The target is a flavin reductase family protein from Actinomycetes, and the binder is a nanobody; residues are numbered sequentially along each chain.

Target sequence (possibly one domain of the protein): MRERADAPTDRGYRTTMGLFATGVTVITVGDGRVRHGMTASAVMSVSLRPPLLAVAVDTRAYTNQMIRRAGHFTVNVLAEGQEQVALRFARAMAREAELFGPDPSPTGATGDPLLPHTLAHLCCELASAYEEGDHILYVGRVTALWRADDPRPPLIFNRGRFCSTNCRVCITRLDPTEALCALIEG

Starting nanobody, our first reference: QVQLQESGGGLVQAGGSLRLTCALSERTLSILAMGWFRQPPGKEREFVASLLWNNGRTHYTDSVKGRFTISRDNAENTLYLQMNSLKTEDTAVYYCAASNSTEARLEERYPYWGQGTQVTVSS

In silico complex, binder last:
């Protein structure tokens, strides 16, 4: 097997980035009339003071129009077992009823729809936007947080597949004989 | 490439009115706000008014509140500044600017600028 660097093709870039495991989220947004949401793994923590996060959204996505009009969005962190939720919100051209069903959604502090049974949600006010290549990078100021009390593992995306964590060694009290688990808590 | 072009400046008597127009050559998805700034003779450029593109929320500097109105057209490619009850101290070069930030009062948040249009208010 020959090991050398390749020029970035679209497939090569996606395959290489796929080795970097991520959590899976659904970005939800509502404007009081219409609900929308979109699966996203391109989410990162940006700042603690003030609390900022960023999400990258394909310039072609309808989500852009919703975020810009609403001025807010919510990041819903998916748990293991929510693969079908991730697939449902990954569909281009899906209608609101296909995404959310006929019943009203509960809403978070910013007025965005909340997804049921998630690990957490982070409600954001839109702070800034950066058009970069074929995506818009939105910076959101986090104004409200919620997290579930249960210990479910997160939904993970890695190597083009859904998976989950298996934390075999976890050091919650810094026992020097144990492997470090603190990085996983995030 | 985002380009901004102001028009509507000119000479007007105190108490009169002018309407400034700013044409946006291209709307990008990253523009979240637009605003008007002015530079009086011999002074630093200062904030006048801003408009958040998503919800139309406006902000004004105190000296123009109640006299100036910022607005946009339905196609969202034109920004206006209606200036009423003009005073001699309103004499300045007026600049249109666009921002990728919701902090629309801060000059440093505006990466895109027009060339400016002169407004002169005579007594």

Every structure and every binding outcome below is computational, predicted by a model; none of it has been measured.

### Round 1: positions 33 and 110

We begin with two swaps made together, p.Ala33Val in CDR1 and p.Tyr110Phe in CDR3. In the reference, neither Ala33 nor Tyr110 keeps a lasting contact with the target. The first swap adds a little bulk, and the second removes a hydroxyl. Can you tell whether predicted binding to the target gets worse or better with this double variant?

Most likely neither, so the reference stays as it is. Val33 and Phe110 don't reach the target in the model either. Small changes away from the contact surface probably leave the interface much as it was.

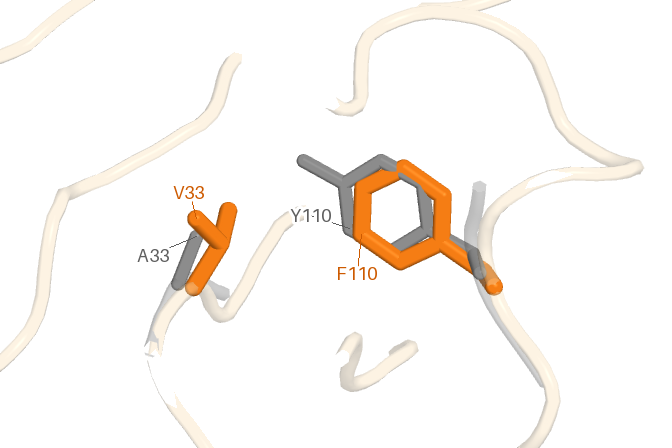
Close-up of p.Ala33Val and p.Tyr110Phe, with the old side chains in gray and the new ones in orange; target residues would be blue, but none is close enough to be drawn. In every panel, a dashed line is a polar contact in that particular model; the text counts only contacts that most of the models share.

### Round 2: positions 29 and 100

Now p.Leu29Gln in CDR1 joins p.Asn100Ile in CDR3. Leu29 lies against the target's Thr59, Arg68 and Ile136. Asn100 holds Ala129, on a target strand, in two ways: backbone to backbone, and from its side chain to Ala129's backbone. Is complex formation with the target favoured or disfavoured by this pair?

Strongly disfavoured, the model predicts, and the reference is kept. It no longer finds a placement of the nanobody that it trusts, so there are no new contacts to read. Isoleucine's side chain cannot hydrogen-bond, which may be part of the trouble, but the two swaps can't be separated here.

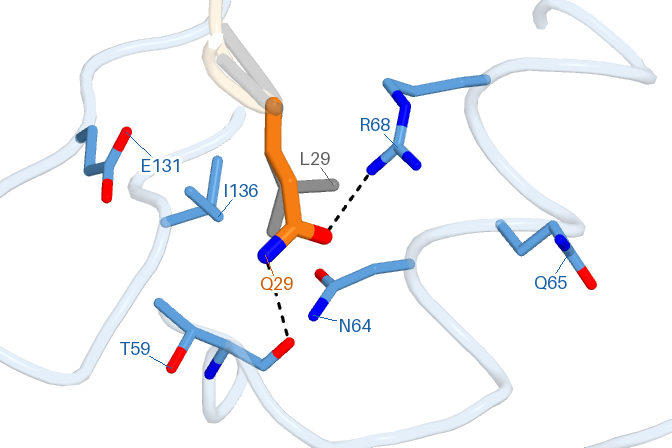
Close-up of p.Leu29Gln with the target's Thr59, Asn64, Gln65, Arg68, Glu131 and Ile136.

### Round 3: positions 30 and 32

Both swaps are in CDR1 this time: p.Ser30Gly and p.Leu32Glu. Ser30 touches the target's Ala129, Tyr130 and Glu131, while Leu32 nestles against Leu126, Ser128 and Ala129. Is this variant worth synthesizing if the goal is tighter predicted binding?

No, it is predicted to bind far worse, and the reference stands. Once again the modelled complex loses any dependable arrangement. A charged glutamate is a poor stand-in for leucine beside Leu126 and Ala129, which is a likely reason, though the loss of Ser30's side chain could also contribute.

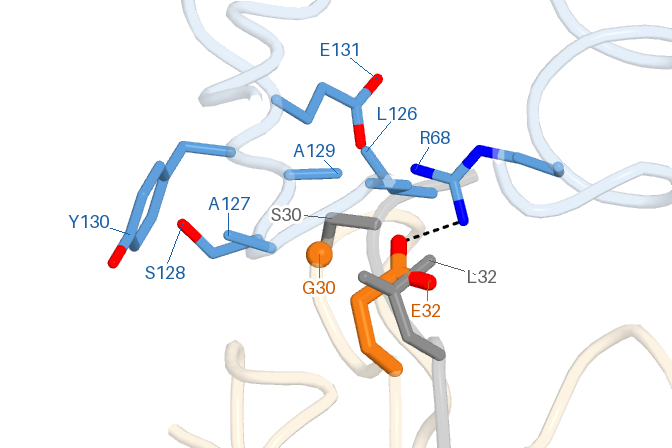
Close-up of p.Ser30Gly and p.Leu32Glu with the target's Arg68, Leu126, Ala127, Ser128, Ala129, Tyr130 and Glu131.

### Round 4: position 54

Here is a single swap in CDR2, p.Asn54Ser. Asn54 rests against the target's Arg69, near the end of a helix. Serine is smaller but still polar. Does predicted binding to the target get worse or better?

Most likely neither, and the reference is unchanged. Ser54 only grazes Arg68, Arg69, Ala70 and Gly71. Elsewhere, the nanobody's Trp53 now lies against Arg68, while Leu29 loses its touch on Thr59. The modest contact at position 54 seems to be one this design can spare.

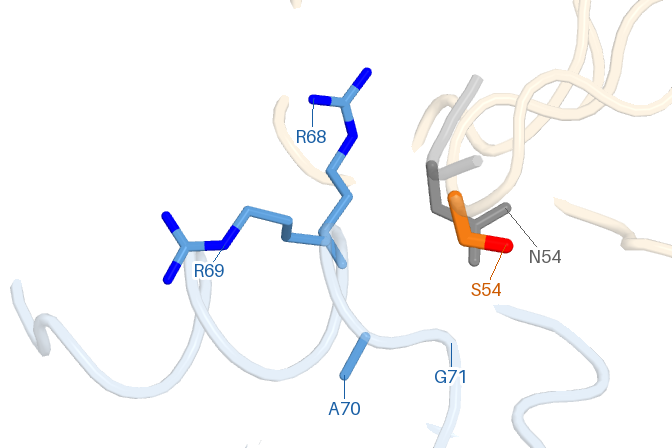
Close-up of p.Asn54Ser with the target's Arg68, Arg69, Ala70 and Gly71.

### Round 5: position 29

We return to CDR1 with p.Leu29Ala alone. You have met Leu29's neighbours on the target: Thr59, Arg68 and Ile136. Alanine keeps the nonpolar character but gives up most of the size. Is complex formation favoured or disfavoured?

Neither; formation looks unaffected in the prediction, and the reference carries on. Ala29 still meets Arg68 and Ile136, and only Thr59 is lost. Leucine's extra bulk apparently earns little in this setting.

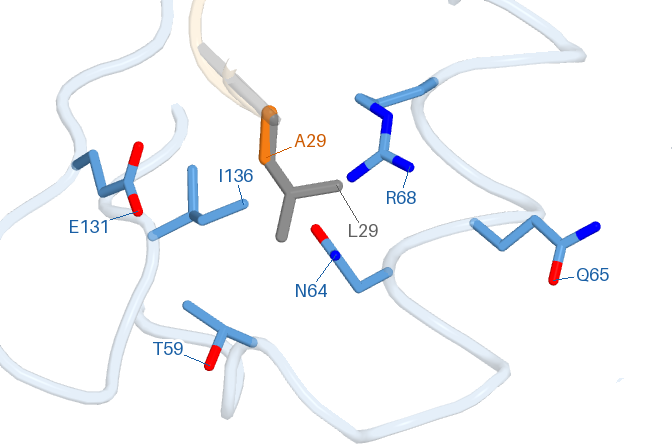
Close-up of p.Leu29Ala with the target's Thr59, Asn64, Gln65, Arg68, Glu131 and Ile136.

### Round 6: positions 100 and 105

Two CDR3 swaps come together, p.Asn100Thr and p.Arg105Val. Asn100 makes the paired hydrogen bonds to Ala129 described earlier, whereas Arg105 has no lasting contact with the target. Would you synthesize this variant in search of tighter predicted binding?

Probably not: weaker binding is predicted, so the reference remains. The model offers no trustworthy placement, and new contacts can't be described. Asn100 is the natural suspect because it had contacts to lose, but this pair alone doesn't prove it.

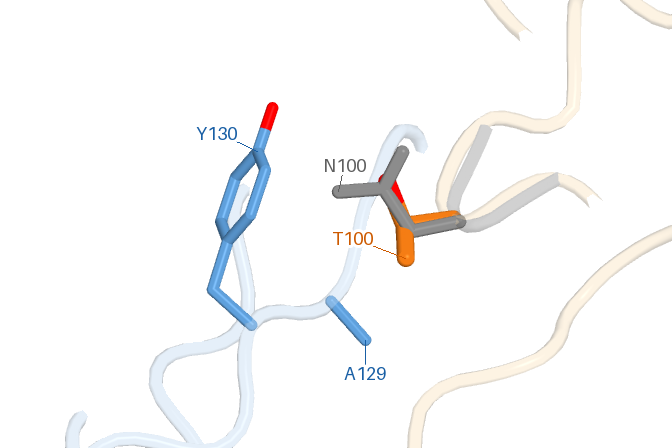
Close-up of p.Asn100Thr with the target's Ala129 and Tyr130.

### Round 7: position 102

Next is p.Thr102Leu in CDR3. The side chain of Thr102 hydrogen-bonds to the backbone of the target's Leu126 and Ala127, and its own backbone pairs with Ala127's. It also rests against Ala127. Does swapping it for leucine make predicted binding worse or better?

Worse, most likely, and the reference holds. Leu102 keeps the backbone pairing and lies against Leu126. There are even gains nearby: Leu29's backbone bonds to Glu131, and Ser101's side chain to Ala127's backbone. Still, leucine's side chain cannot hydrogen-bond, and that loss probably outweighs the rest.

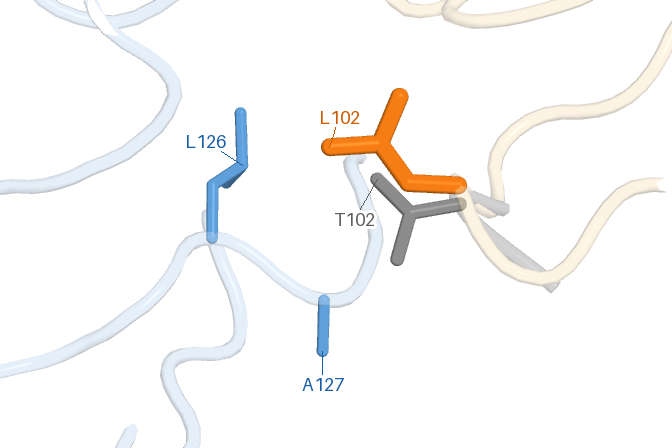
Close-up of p.Thr102Leu with the target's Leu126 and Ala127.

### Round 8: positions 54 and 100

This round pairs p.Asn54Lys in CDR2 with p.Asn100Arg in CDR3. Asn54 sits against the target's Arg69, and Asn100 grips Ala129 through backbone and side chain. Both newcomers are long and positively charged. Is complex formation favoured or disfavoured?

Disfavoured, and by a wide margin in the prediction; the reference is retained. No arrangement of the complex is convincing any more. A lysine placed near Arg69 would face a like charge, which may hurt, but the share of each swap is unknown.

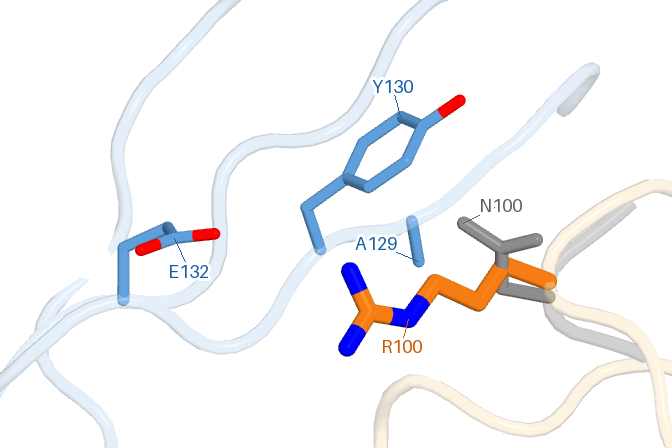
Close-up of p.Asn100Arg with the target's Ala129, Tyr130 and Glu132.

### Round 9: positions 27 and 53

Consider p.Arg27Asn in CDR1 together with p.Trp53Tyr in CDR2. In the reference, Arg27 sits close to the target's Arg68, positive beside positive, while Trp53 has no lasting contact. Is this variant worth making if tighter predicted binding is the goal?

Yes, likely worth it: binding is predicted to improve, and both swaps pass into the new reference. Asn27 now hydrogen-bonds to Arg68, and Tyr53 lies against that same arginine. Asn54 also reaches Gly71, though Leu29 lets go of Thr59. Replacing a pair of like charges with a polar contact plausibly helps, but the two swaps are never tested apart.

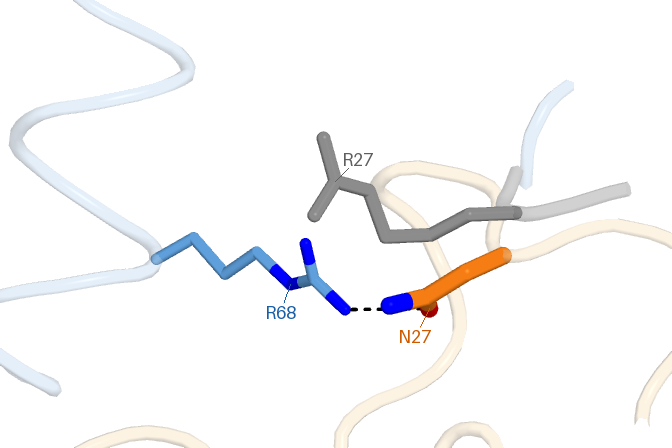
Close-up of p.Arg27Asn with the target's Arg68.

### Round 10: positions 32 and 102

Working from the new reference, we try p.Leu32Phe in CDR1 with p.Thr102Val in CDR3. Leu32 touches the target's Leu126, Ser128 and Ala129; Thr102 makes its hydrogen bonds to Leu126 and Ala127. Phenylalanine is larger than leucine, and valine is close to threonine in size but lacks the hydroxyl. Does predicted binding get worse or better?

Much worse, most likely, so the reference stays put. The modelled complex has no reliable placement left. Valine cannot supply threonine's side-chain hydrogen bonds, a plausible contributor, and the larger ring at position 32 may matter too.

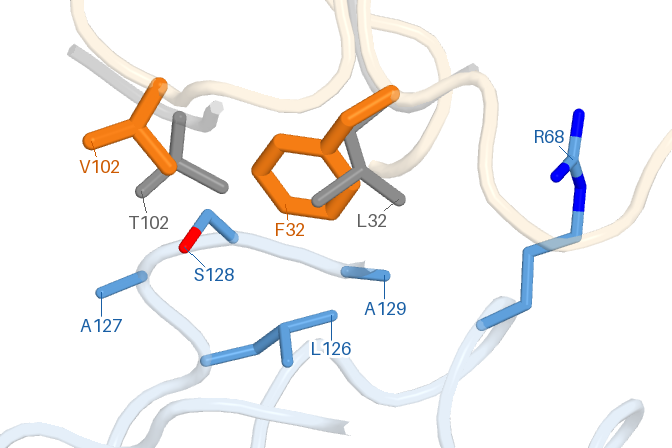
Close-up of p.Leu32Phe and p.Thr102Val with the target's Arg68, Leu126, Ala127, Ser128 and Ala129.

### Round 11: positions 27 and 32

Two CDR1 swaps follow: p.Asn27Arg, which restores the original arginine, and p.Leu32Asn. Asn27 hydrogen-bonds to the target's Arg68, and Leu32 sits against Leu126, Ser128 and Ala129. Is complex formation favoured or disfavoured?

Strongly disfavoured, by the model's reckoning, and the reference is untouched. The nanobody again has no believable placement. The change would bring back the like charges near Arg68 and put a polar side chain where leucine was, and either could be to blame.

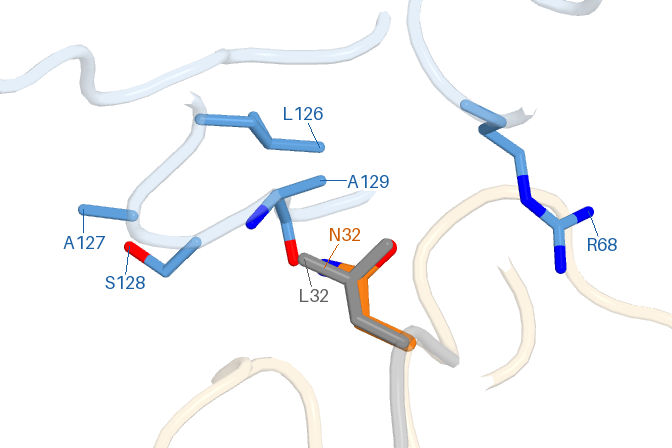
Close-up of p.Leu32Asn with the target's Arg68, Leu126, Ala127, Ser128 and Ala129.

### Round 12: positions 29 and 52

Now p.Leu29Trp in CDR1 comes with p.Leu52Phe in CDR2. In the current reference, Leu29 lies against the target's Asn64 and Ile136, while Leu52 has no lasting contact. Both swaps bring in larger, aromatic side chains. Is the variant worth synthesizing for tighter predicted binding?

Yes, it probably is: the model predicts an improvement, and both swaps join the reference. Trp29 spreads over Thr59, Asn64, Gln65, Arg68 and Ile136, and its side chain hydrogen-bonds to Thr59's backbone. Thr28 and Ser30 now meet Glu131, and Leu32 touches Arg68. Phe52 still has no lasting contact. Tryptophan's broad surface likely helps, though Phe52's part is unresolved.

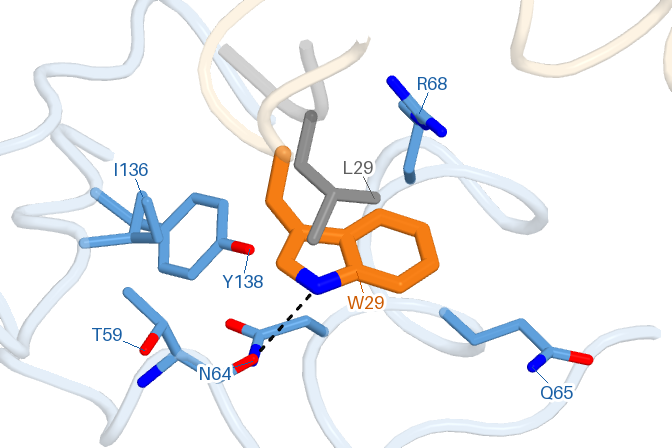
Close-up of p.Leu29Trp with the target's Thr59, Asn64, Gln65, Arg68, Ile136 and Tyr138.

### Round 13: position 54

We meet p.Asn54Ser again, in a changed setting. Asn54 now only brushes the target's Arg68, Arg69, Ala70 and Gly71. Can you say whether predicted binding gets worse or better this time?

Better, most likely, and Ser54 enters the reference. Yet Ser54 grazes the same four residues just as lightly, so the contacts don't explain the predicted gain. The same swap made no difference in the starting design, a reminder that its effect can depend on its surroundings.

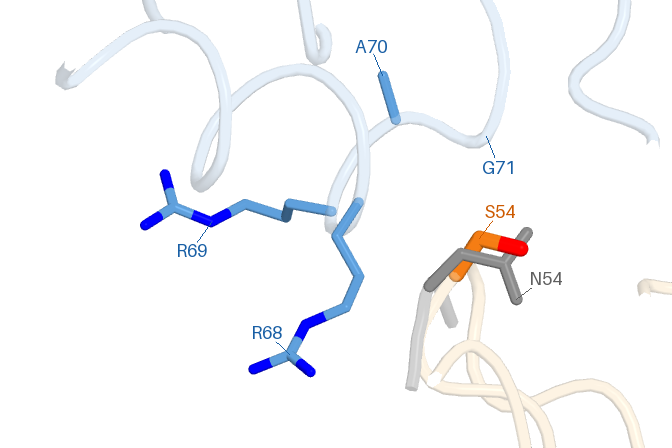
Close-up of p.Asn54Ser with the target's Arg68, Arg69, Ala70 and Gly71.

### Round 14: position 100

This time p.Asn100Thr is tried on its own. Asn100 still holds Ala129 through both its backbone and its side chain. Threonine is polar too, but shorter. Is complex formation favoured or disfavoured?

Disfavoured, according to the prediction, and the reference keeps its asparagine. Thr100 retains the backbone pairing with Ala129 but not the side-chain hydrogen bond. With no second swap to share the blame, that missing bond is the likeliest reason.

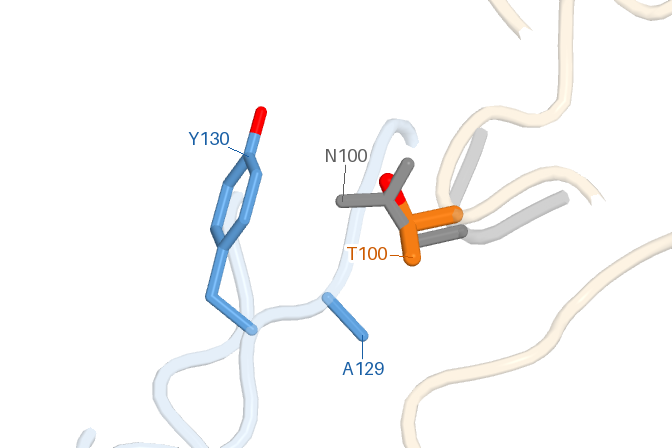
Close-up of p.Asn100Thr with the target's Ala129 and Tyr130.

### Round 15: position 29

Here p.Trp29Leu takes position 29 back to its original residue while leaving Phe52 in place. Trp29 bonds to Thr59's backbone and covers the target's Asn64, Gln65, Arg68 and Ile136. Is this variant worth making for tighter predicted binding?

No, weaker binding is predicted, so Trp29 stays. Leu29 still touches those four residues, but the bond to Thr59 is gone and Leu32 loses Arg68. Leucine is smaller and has no side-chain hydrogen bond to offer, which fits the predicted loss.

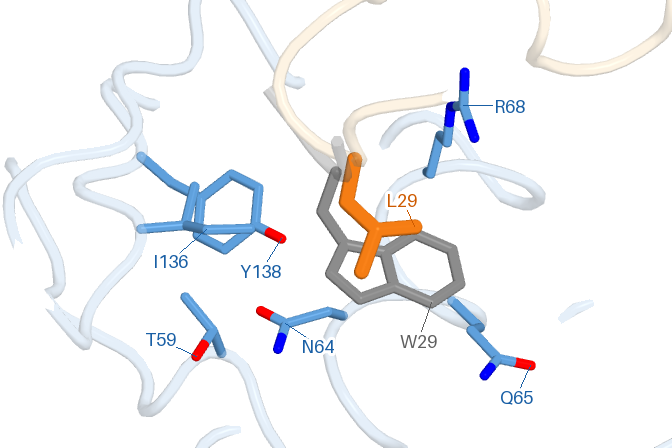
Close-up of p.Trp29Leu with the target's Thr59, Asn64, Gln65, Arg68, Ile136 and Tyr138.

### What this target wants from a binder

The best design is the reference from round 13, carrying Asn27, Trp29, Phe52, Tyr53 and Ser54. It is predicted to bind far better than the start.

Final nanobody: QVQLQESGGGLVQAGGSLRLTCALSENTWSILAMGWFRQPPGKEREFVASLFYSNGRTHYTDSVKGRFTISRDNAENTLYLQMNSLKTEDTAVYYCAASNSTEARLEERYPYWGQGTQVTVSS

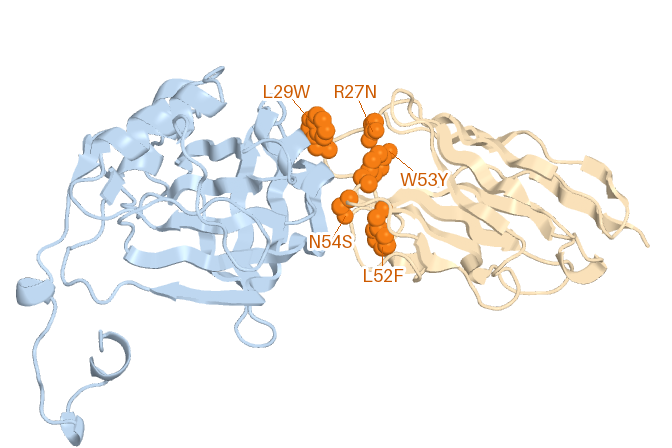
The whole final complex, with the target in pale blue, the binder in pale orange, and the side chains that differ from the start as orange spheres.

The predictions favor a large aromatic side chain at position 29, where tryptophan covers the target's helix residues and reaches Thr59. Leucine is predicted to be weaker there in the improved design, although trimming it to alanine made no difference in the starting one.

In CDR3, they favor side chains that hydrogen-bond to the target's strand backbone. Asn100 serves Ala129, and threonine alone is predicted to fall short. Thr102 serves Leu126 and Ala127, and leucine alone is predicted to fall short despite keeping the backbone pairing.

Leucine looks best kept at position 32, beside Leu126, Ser128 and Ala129. Glutamate, phenylalanine and asparagine all accompanied severe predicted losses, but always with a second swap, so the case is strong rather than settled.

Around Arg68, the predictions favor polar or aromatic neighbours, such as Asn27 and Tyr53, and give reason to avoid added positive charge, there and near Arg69. That advice also rests on paired swaps. Position 54 accepts a small polar serine, with a predicted benefit that appears only in the later design.